# Nanobody variants against an RsaL-like HTH domain-containing protein

Target, an RsaL-like HTH domain-containing protein from Pseudomonadota: MSKLPAPGKKQPKPSLGNIKAVRLARGENQMQFWSRLGVTQSGGSRYEAGRGIPQPTGILAMLYLTGAIDDAALAKAKKAAKA

Starting nanobody binder, numbered sequentially along its chain: QVQLQESGGGLVQAGDSLRLSCAASGRTSSSIYMGWFRQAPGKEREFVAASLPGGLISDSVKGRFTISRNNAKNTVYLQMNSLKPEDTAVYYCVAFVFDLGSDGSVLDGYDYWGQGTQVTVSS

Co-folded model of the target and the binder:
Amino acid sequence: MSKLPAPGKKQPKPSLGNIKAVRLARGENQMQFWSRLGVTQSGGSRYEAGRGIPQPTGILAMLYLTGAIDDAALAKAKKAAKA
Amino acid sequence: QVQLQESGGGLVQAGDSLRLSCAASGRTSSSIYMGWFRQAPGKEREFVAASLPGGLISDSVKGRFTISRNNAKNTVYLQMNSLKPEDTAVYYCVAFVFDLGSDGSVLDGYDYWGQGTQVTVSS
């Protein structure tokens, strides 16, 4: 298992163009994966089927997948957005 | 497709300041966002800062580090003030690049990483 290559080497990266593979590599169903990003299960299913991902959603996904924001930060932001 | 050139690392004393730079070249059209991660020995890589509108700064360095960008040079800077020994790490520049469709949607996204620059803060 080598999902995280050594620092300083060119890393294989998940493609937003094949985001289903990204989700499956994480072992998550659509609800688990997409809801953390504020996307409904049905919205996520459409993105996985080839519908273009809105730029704000794509940016958020990349920030999360690279570790710039973690699950705690996402949960806090989602709670704040509902207030 | 995007090459990142980091500079500015070195050995400094606690309380000193240091400025890191990272210049991006190659595929630099539209939708490129830049930032910094760091990795201390024996620890996982952690986020430091990203040059988004308003700037995104990790809580661990907020108030001490600031990020800025020169769009004309496609260069991001990390100003590190009041350095502490716990800031010792290899600092990696990262670039996030998005391919957009004609309607503005994301067709694909990429992250490119530099080789890293060492910052060592002695007490």
């Amino acid at each position: 298992m080598s999902k995280l290559p050594a620092p300083g080497k060119k890393q294989p990266k998940p493609s937003l163009g094949n985001i289903k593979a990204v989700r499956l590599a994480r072992g998550e169903n659509q609800m688990q994966f997409w809801s953390r990003l504020g996307v409904t299960q049905s919205g996520g299913s459409r993105y996985e089927a080839g519908r273009g991902i809105p730029q704000p959603t794509g940016i958020l996904a990349m920030l999360y997948l690279t570790g710039a924001i973690d699950d705690a930060a996402l949960a806090k932001a989602k709670k704040a957005a509902k207030a | 497709q995007v090459q990142l050139q980091e500079s500015g690392g070195g050995l400094v004393q606690a309380g000193d300041s240091l400025r890191l730079s990272c210049a991006a070249s190659g595929r630099t059209s539209s939708s490129i966002y830049m930032g910094w991660f760091r990795q201390a020995p024996g620890k996982e890589r952690e986020f430091v800062a990203a040059s988004l509108p308003g700037g995104l700064i990790s809580d661990s360095v907020k108030g001490r580090f600031t990020i800025s960008r020169n769009n004309a040079k496609n260069t991001v800077y990390l100003q590190m003030n009041s350095l502490k020994p716990e800031d010792t790490a290899v600092y990696y520049c990262v670039a996030f690049v998005f391919d957009l469709g004609s309607d503005g949607s994301v067709l694909d996204g990429y992250d490119y990483w530099g080789q890293g620059t060492q910052v060592t803060v002695s007490s």

All structures and binding effects here are computed predictions that only experiments could confirm.

## 1. D108I

D108I, in the binder's CDR3, was predicted to diminish binding relative to the starting design, which served as the reference. Asp108 had hydrogen-bonded to the backbone of target loop residues Leu16 and Gly17 while resting against Gly17. Isoleucine's side chain cannot make such bonds, which probably explains why the variant could not be docked with confidence.

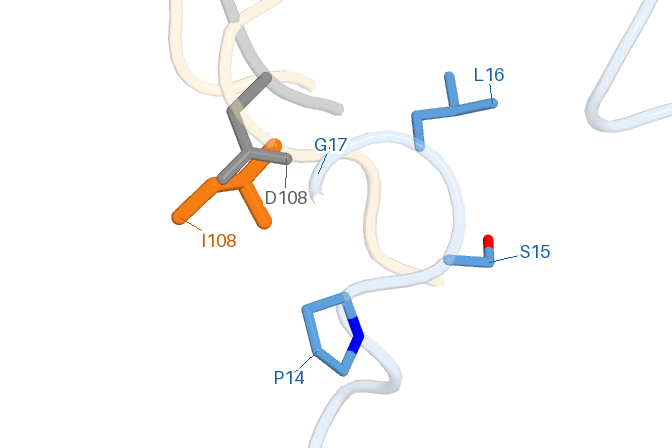
D108I beside target Pro14, Ser15, Leu16 and Gly17, with the old side chain in gray, the new one in orange and target residues in blue. Here and below, any dashes link polar atoms that lie close in one sampled model; the description keeps to bonds found in a majority of the models.

## 2. G109V

The G109V variant was expected to be a much weaker binder than the reference. Gly109 of CDR3 had grazed target Pro14, Ser15, Leu16 and Met62, and with valine there no reliable pose emerged. A branched side chain may have crowded this spot or disfavored a backbone shape that glycine adopts easily.

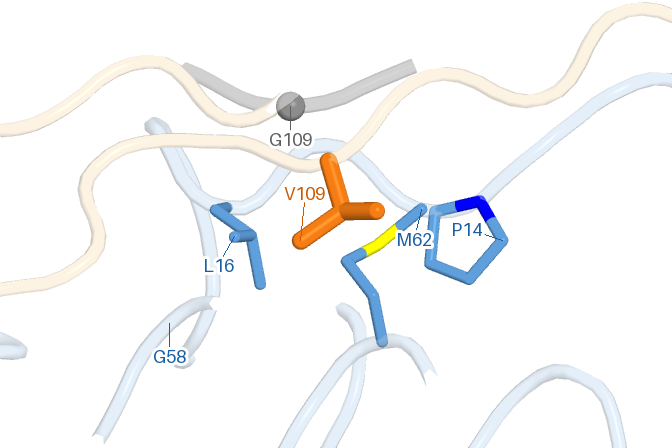
G109V laid onto the reference pose, near target Pro14, Leu16, Gly58 and Met62.

## 3. G104N + V106A

G104N + V106A, both in CDR3, was far inferior by the score. Gly104 had only brushed target Gln55, whereas Val106 had packed against target Leu16, Ile53 and Gln55 and shared a main-chain hydrogen bond with Ile53. The variant's placement was uncertain. Alanine would supply less nonpolar surface, but asparagine could also have disturbed the loop.

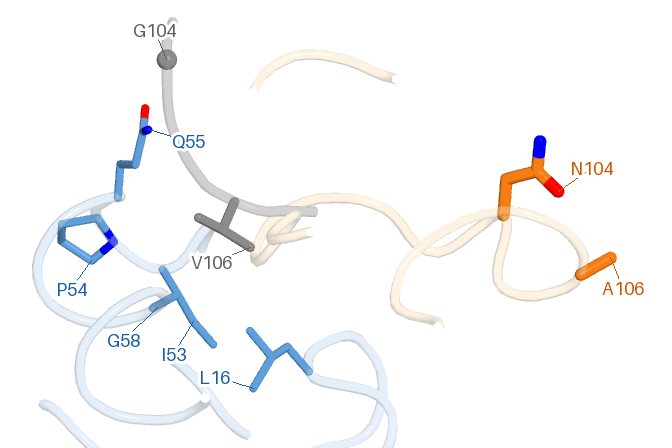
G104N + V106A laid onto the reference pose, near target Leu16, Ile53, Pro54, Gln55 and Gly58.

## 4. G109L

G109L was predicted to diminish binding, though less severely than G109V. Glycine's light contacts with target Pro14 through Leu16 and Met62 again gave way to an uncertain pose. Leucine is larger than valine, so size alone did not explain the order; branching right beside the backbone may have been an extra burden for valine.

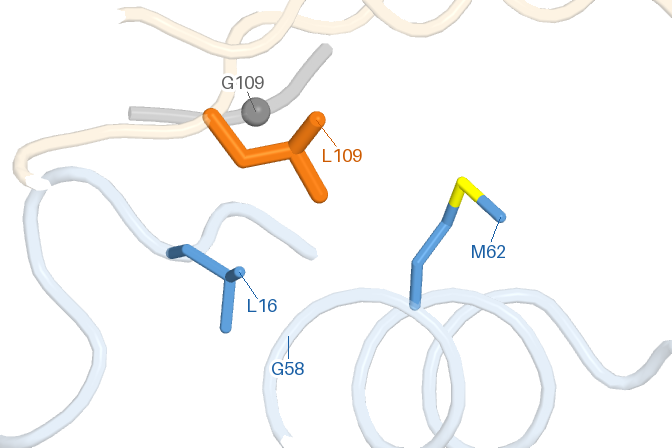
G109L near target Leu16, Gly58 and Met62.

## 5. G101Y + D111A

G101Y + D111A, in CDR3, was expected to be a much stronger binder and became the reference. Gly101 had made no lasting target contact, but Tyr101 hydrogen-bonded to the backbone of target Gly50 and lay against Gly52. Asp111 had packed against target Lys13 and Thr66, while Ala111 only skimmed Met62 and Thr66. Binder Gly109 also gained a main-chain hydrogen bond with target Leu16.

Glycines leave a loop's backbone exposed, which suits a flat ring bearing a hydroxyl. Removing the aspartate may also have helped CDR3 settle, and neither mutation was tested alone.

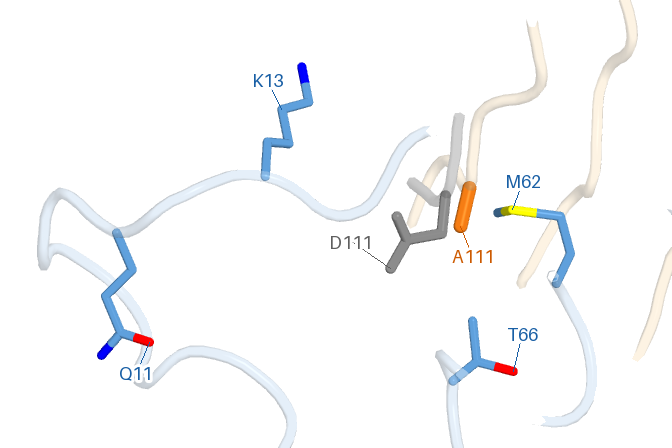
D111A near target Gln11, Lys13, Met62 and Thr66.

## 6. L100W + S105E

By the score, L100W + S105E was far inferior to the new reference. These CDR3 positions had rested against the target, Leu100 on Gln55 and Ser105 on Gly52, and the variant had no dependable pose. The bulk of tryptophan, the charge of glutamate close to the target's backbone, or both could have been responsible.

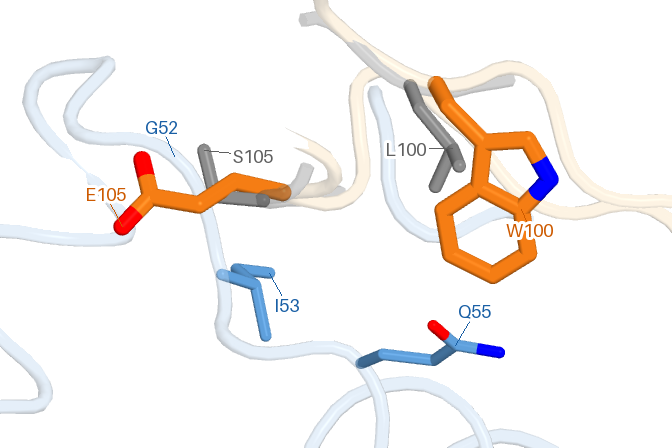
L100W + S105E near target Gly52, Ile53 and Gln55.

## 7. Y33L + G109S

The Y33L + G109S variant was expected to be a weaker binder. In CDR1, Tyr33 had packed against Ile59 of the target helix, whereas Leu33 only grazed Ile59 and Leu63. Ser109 fitted, hydrogen-bonding to the backbone of target Leu16 as glycine had and adding packing against Leu16 and Met62.

Elsewhere, binder Phe37 lost its contact with target Gly67, and binder Leu52 its contact with target Leu63. Looser packing along the helix may have outweighed anything serine added, although the mutations were not separated.

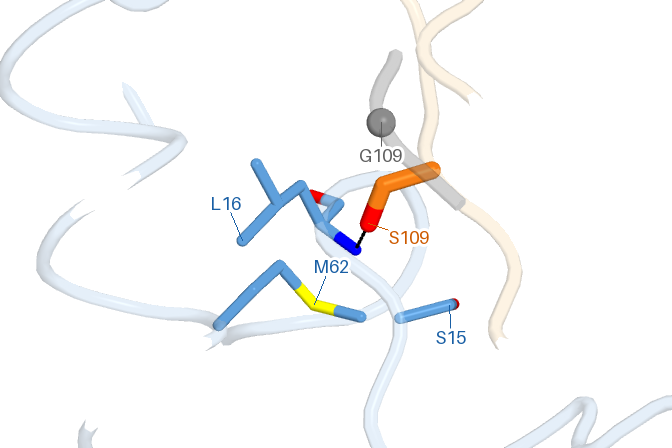
G109S near target Ser15, Leu16 and Met62.

## 8. V106P + G109W

V106P + G109W was predicted to diminish binding sharply. Both positions had made main-chain hydrogen bonds to the target, Val106 with Ile53 and Gly109 with Leu16, and the variant could not be placed reliably. Proline lacks an amide hydrogen and restricts the backbone, while tryptophan needs far more room than glycine, so either could have disrupted this pairing.

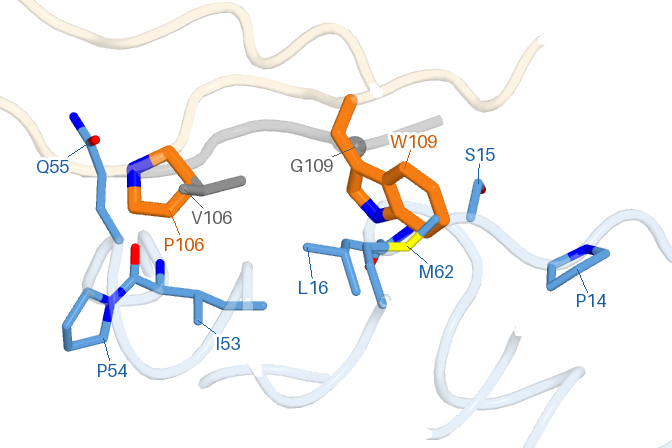
V106P + G109W laid onto the reference pose, near target Pro14, Ser15, Leu16, Ile53, Pro54, Gln55 and Met62.

## 9. L107P

On its own, L107P was far inferior by the score. Leu107 had made only glancing contact with target Gly17, so lost packing hardly accounted for the uncertain pose that followed. More likely, proline distorted the CDR3 backbone between Val106 and Asp108, both of which hydrogen-bonded to the target.

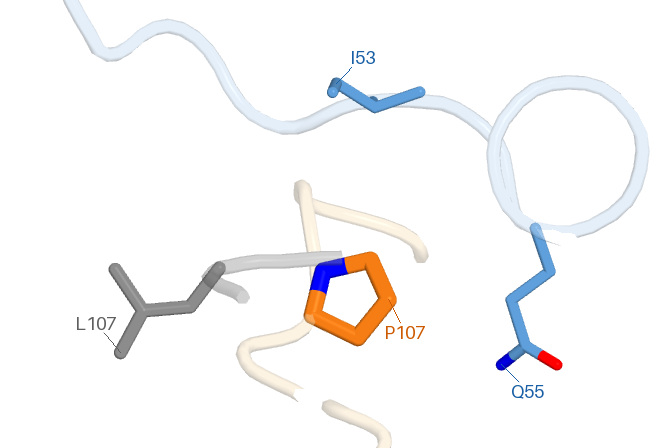
L107P laid onto the reference pose, near target Ile53 and Gln55.

## 10. F98Y + G109T

F98Y + G109T was expected to be a much weaker binder. Phe98 of CDR3 had sat among target Leu16, Gly58, Ile59 and Met62, and Gly109 had bonded to the Leu16 backbone. No trustworthy pose remained. Tyrosine would push a hydroxyl into a largely nonpolar patch, but threonine branches as valine does and might have been enough to cause the decline.

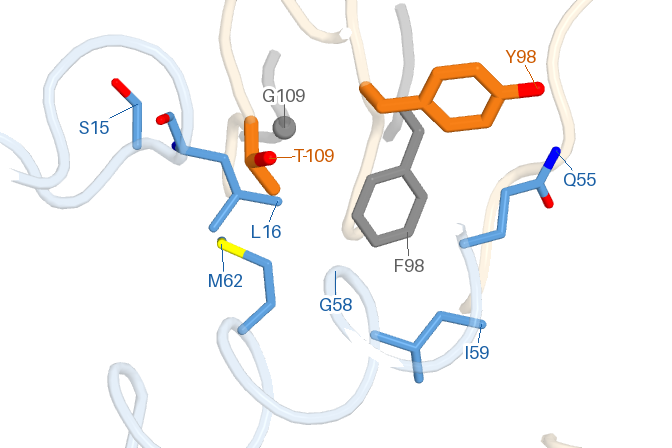
F98Y + G109T laid onto the reference pose, near target Ser15, Leu16, Gln55, Gly58, Ile59 and Met62.

## 11. F98S + V106H

A large drop in binding was predicted for F98S + V106H. It replaced both the ring lying on the target helix and the valine packed against target Ile53 and Gln55, and the resulting pose was uncertain. Serine would leave the helix patch poorly covered, and histidine is bulkier and more polar than valine. Their shares of the loss were unknown.

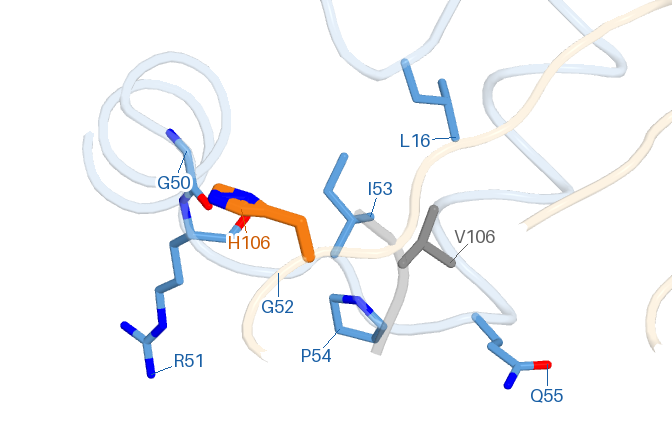
V106H laid onto the reference pose, near target Leu16 and Gly50 through Gln55.

## 12. F98W + S105L

F98W + S105L was far inferior to the reference by the score. The binder shifted on the target: Trp98 packed against only Ile59, losing phenylalanine's contacts with Leu16, Gly58 and Met62. Leu105 just brushed target Ile53, whereas serine had lain against Gly52. One or both larger side chains may have been too big for the original fit.

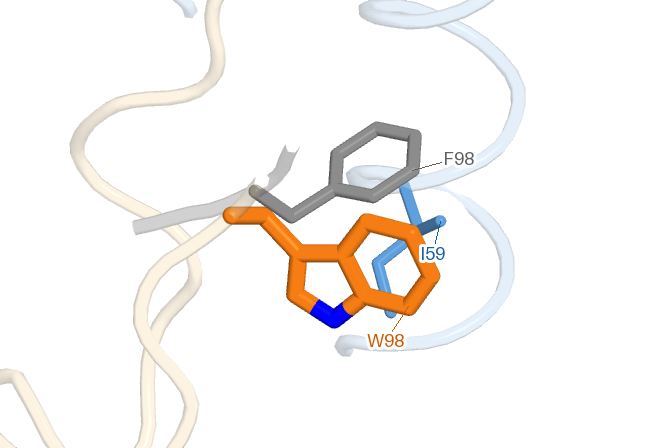
F98W near target Ile59, with the old binder laid onto the new pose.

## 13. L52Q + D108G

The L52Q + D108G variant was expected to be a much weaker binder. Leu52 of CDR2 had packed against target Leu63, and Asp108 had hydrogen-bonded to the backbone of target Leu16 and Gly17. The variant lacked a credible pose. Losing the carboxylate was a plausible cause, as with D108I, though polar glutamine may also have suited Leu63 poorly.

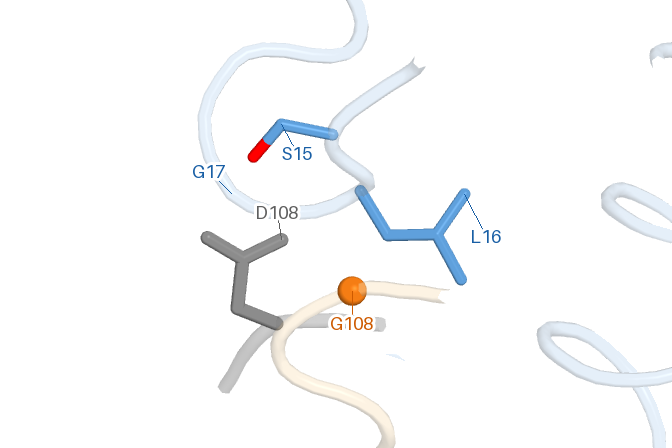
D108G near target Ser15, Leu16 and Gly17.

## 14. Y112E

Y112E was predicted to boost binding and was carried forward into the reference. Neither tyrosine nor glutamate at this CDR3 position touched the target consistently, so contacts did not explain the gain. A longer-range attraction to the lysine-rich target was one possibility, and an effect on the loop's shape was another.

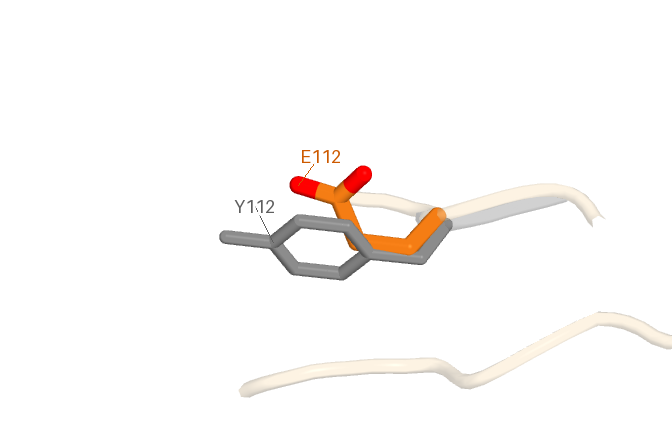
Y112E, with no target residue close enough to be drawn.

## 15. Y110D

With Y110D, the binder was expected to be much weaker than the updated reference. Tyr110 of CDR3 had touched target Pro14, Ser15 and Met62 only lightly, yet aspartate left the pose in doubt. A carboxylate may have been costly to shield from water here, or repelled by the binder's nearby Asp108 and Glu112.

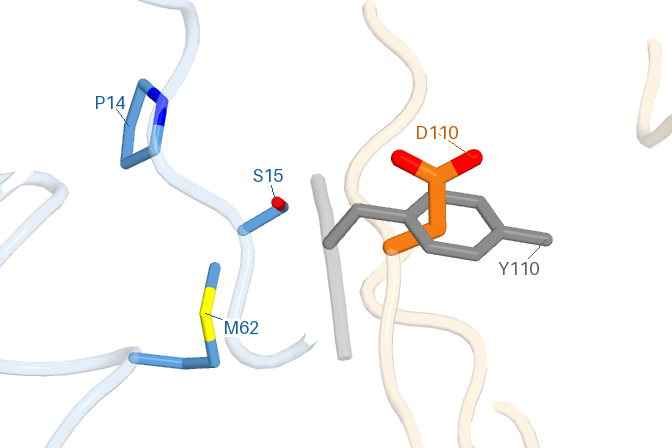
Y110D laid onto the reference pose, near target Pro14, Ser15 and Met62.

## 16. Y110T

Y110T was about level with the reference by the score and was not retained. Thr110 packed against target Ser15 in place of tyrosine's light contacts with Pro14, Ser15 and Met62. The ring therefore appeared dispensable, suggesting that the penalty for Y110D came from aspartate itself, perhaps its charge.

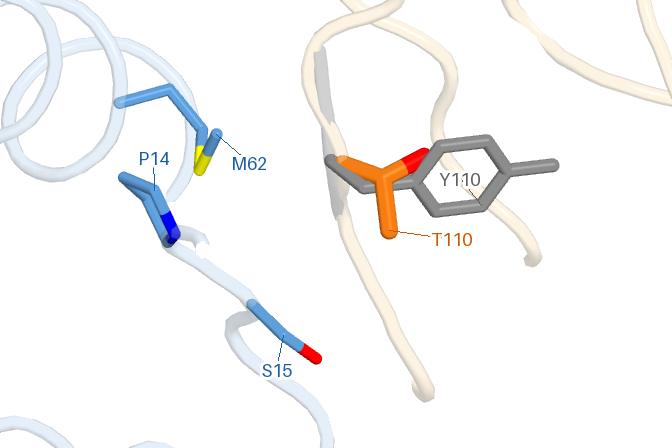
Y110T near target Pro14, Ser15 and Met62.

## 17. F96I + L107K

F96I + L107K, in CDR3, was superior by the score and became the reference. Phe96 had packed against target Met62, Leu63 and Thr66, whereas Ile96 kept only Met62. Lys107 grazed target Gly17 just as leucine had.

Packing along the helix rearranged. Binder Ile32 gained target Ile59, binder Tyr33 moved from Ile59 to Leu63, and binder Leu56 lost Leu63. Binder Phe98 gained target Gln55 and gave up Leu16. The smaller residue at 96 may have let the helix seat differently, but lysine could also have contributed.

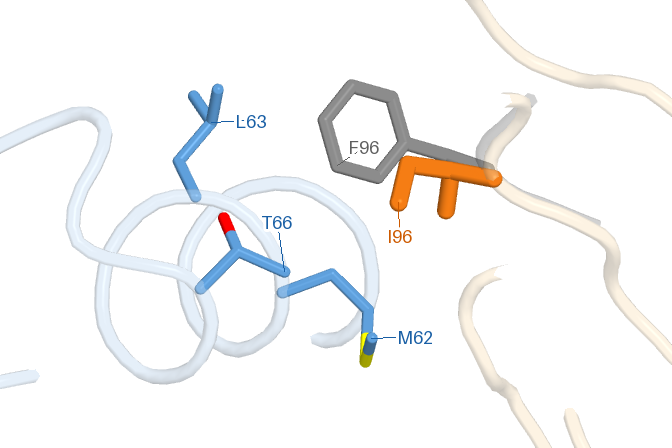
F96I near target Met62, Leu63 and Thr66.

## 18. I96T

I96T was predicted to diminish binding greatly. Ile96 had packed against target Met62, and threonine gave no well-defined pose. Threonine keeps the branch but is shorter and carries a hydroxyl. Since phenylalanine and isoleucine both supported docking, the position seemed to need a sizeable nonpolar side chain.

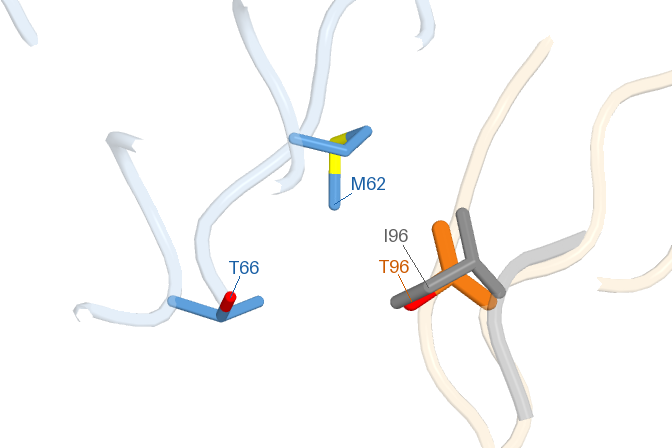
I96T laid onto the reference pose, near target Met62 and Thr66.

## 19. Y33N + V106F

Y33N + V106F was expected to be a much weaker binder. The pose changed: Asn33 only brushed target Leu65, whereas tyrosine had packed against Leu63. Position 106 left target Ile53 and Gln55, with phenylalanine instead packing against Met62 and Thr66 and hydrogen-bonding through its backbone to Lys13.

Binder Ile32, Leu52 and Phe98 also lost their respective contacts with target Ile59, Leu63 and Gln55. Phenylalanine may have been too large for valine's site, or asparagine too small and polar to hold the helix.

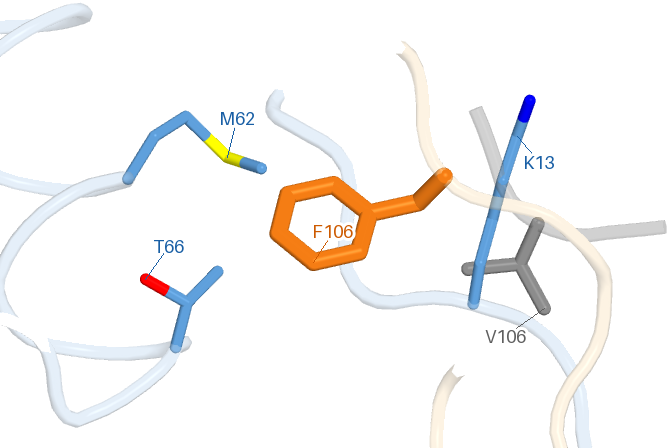
V106F near target Lys13, Met62 and Thr66, with the old binder laid onto the new pose.

## The final design and the target's preferences

The best design was variant 17, carrying F96I + G101Y + L107K + D111A + Y112E. It had a confidently modelled interface and was expected to be a much stronger binder than the starting design.

Final sequence: QVQLQESGGGLVQAGDSLRLSCAASGRTSSSIYMGWFRQAPGKEREFVAASLPGGLISDSVKGRFTISRNNAKNTVYLQMNSLKPEDTAVYYCVAIVFDLYSDGSVKDGYAEWGQGTQVTVSS

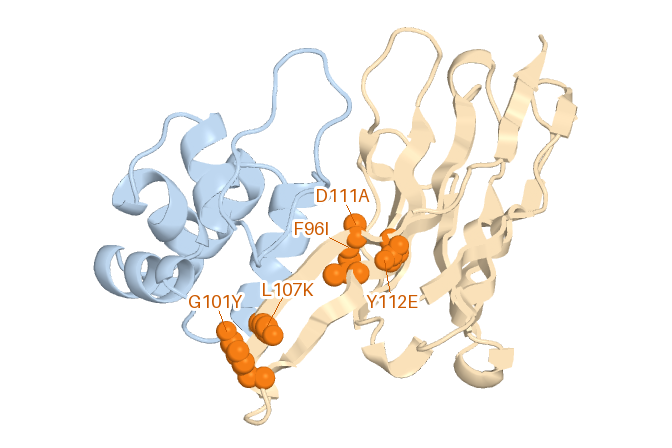
The whole final complex, with the target in pale blue, the binder in pale orange and side chains that differ from the start as orange spheres.

The predictions favored nonpolar and aromatic cover for the target helix. In the final binder, Phe98 lay against target Gln55, Gly58 and Ile59, with Leu100 also on Gln55 and Ile32 on Ile59. Binder Ile96 met target Met62, and binder Tyr33 and Leu52 met target Leu63. Framework Phe37 and Phe47, never varied, covered target Thr66 through Ala68.

Along the target's loops, the predictions favored hydrogen bonds to the backbone. The binder's Asp108 and Gly109 held the Leu16 and Gly17 segment, its compact Val106 paired with Ile53, and its Tyr101 reached Gly50 and Gly52. Binder Ser105 also rested on Gly52, and the backbone of binder Gly104 bonded to target Gln55. Position 107 accepted leucine or lysine and 110 accepted tyrosine or threonine, while glutamate was preferred to tyrosine at 112 without steady contact.

Single mutations argued against threonine at binder position 96, proline at 107, isoleucine at 108, valine or leucine at 109 and aspartate at 110. Every variant that replaced Tyr33, Phe98 or Val106 also fared worse, though always alongside another mutation. Overall, the predictions favored close nonpolar packing on the helix and a CDR3 whose backbone hydrogen bonds were undisturbed by bulk or proline.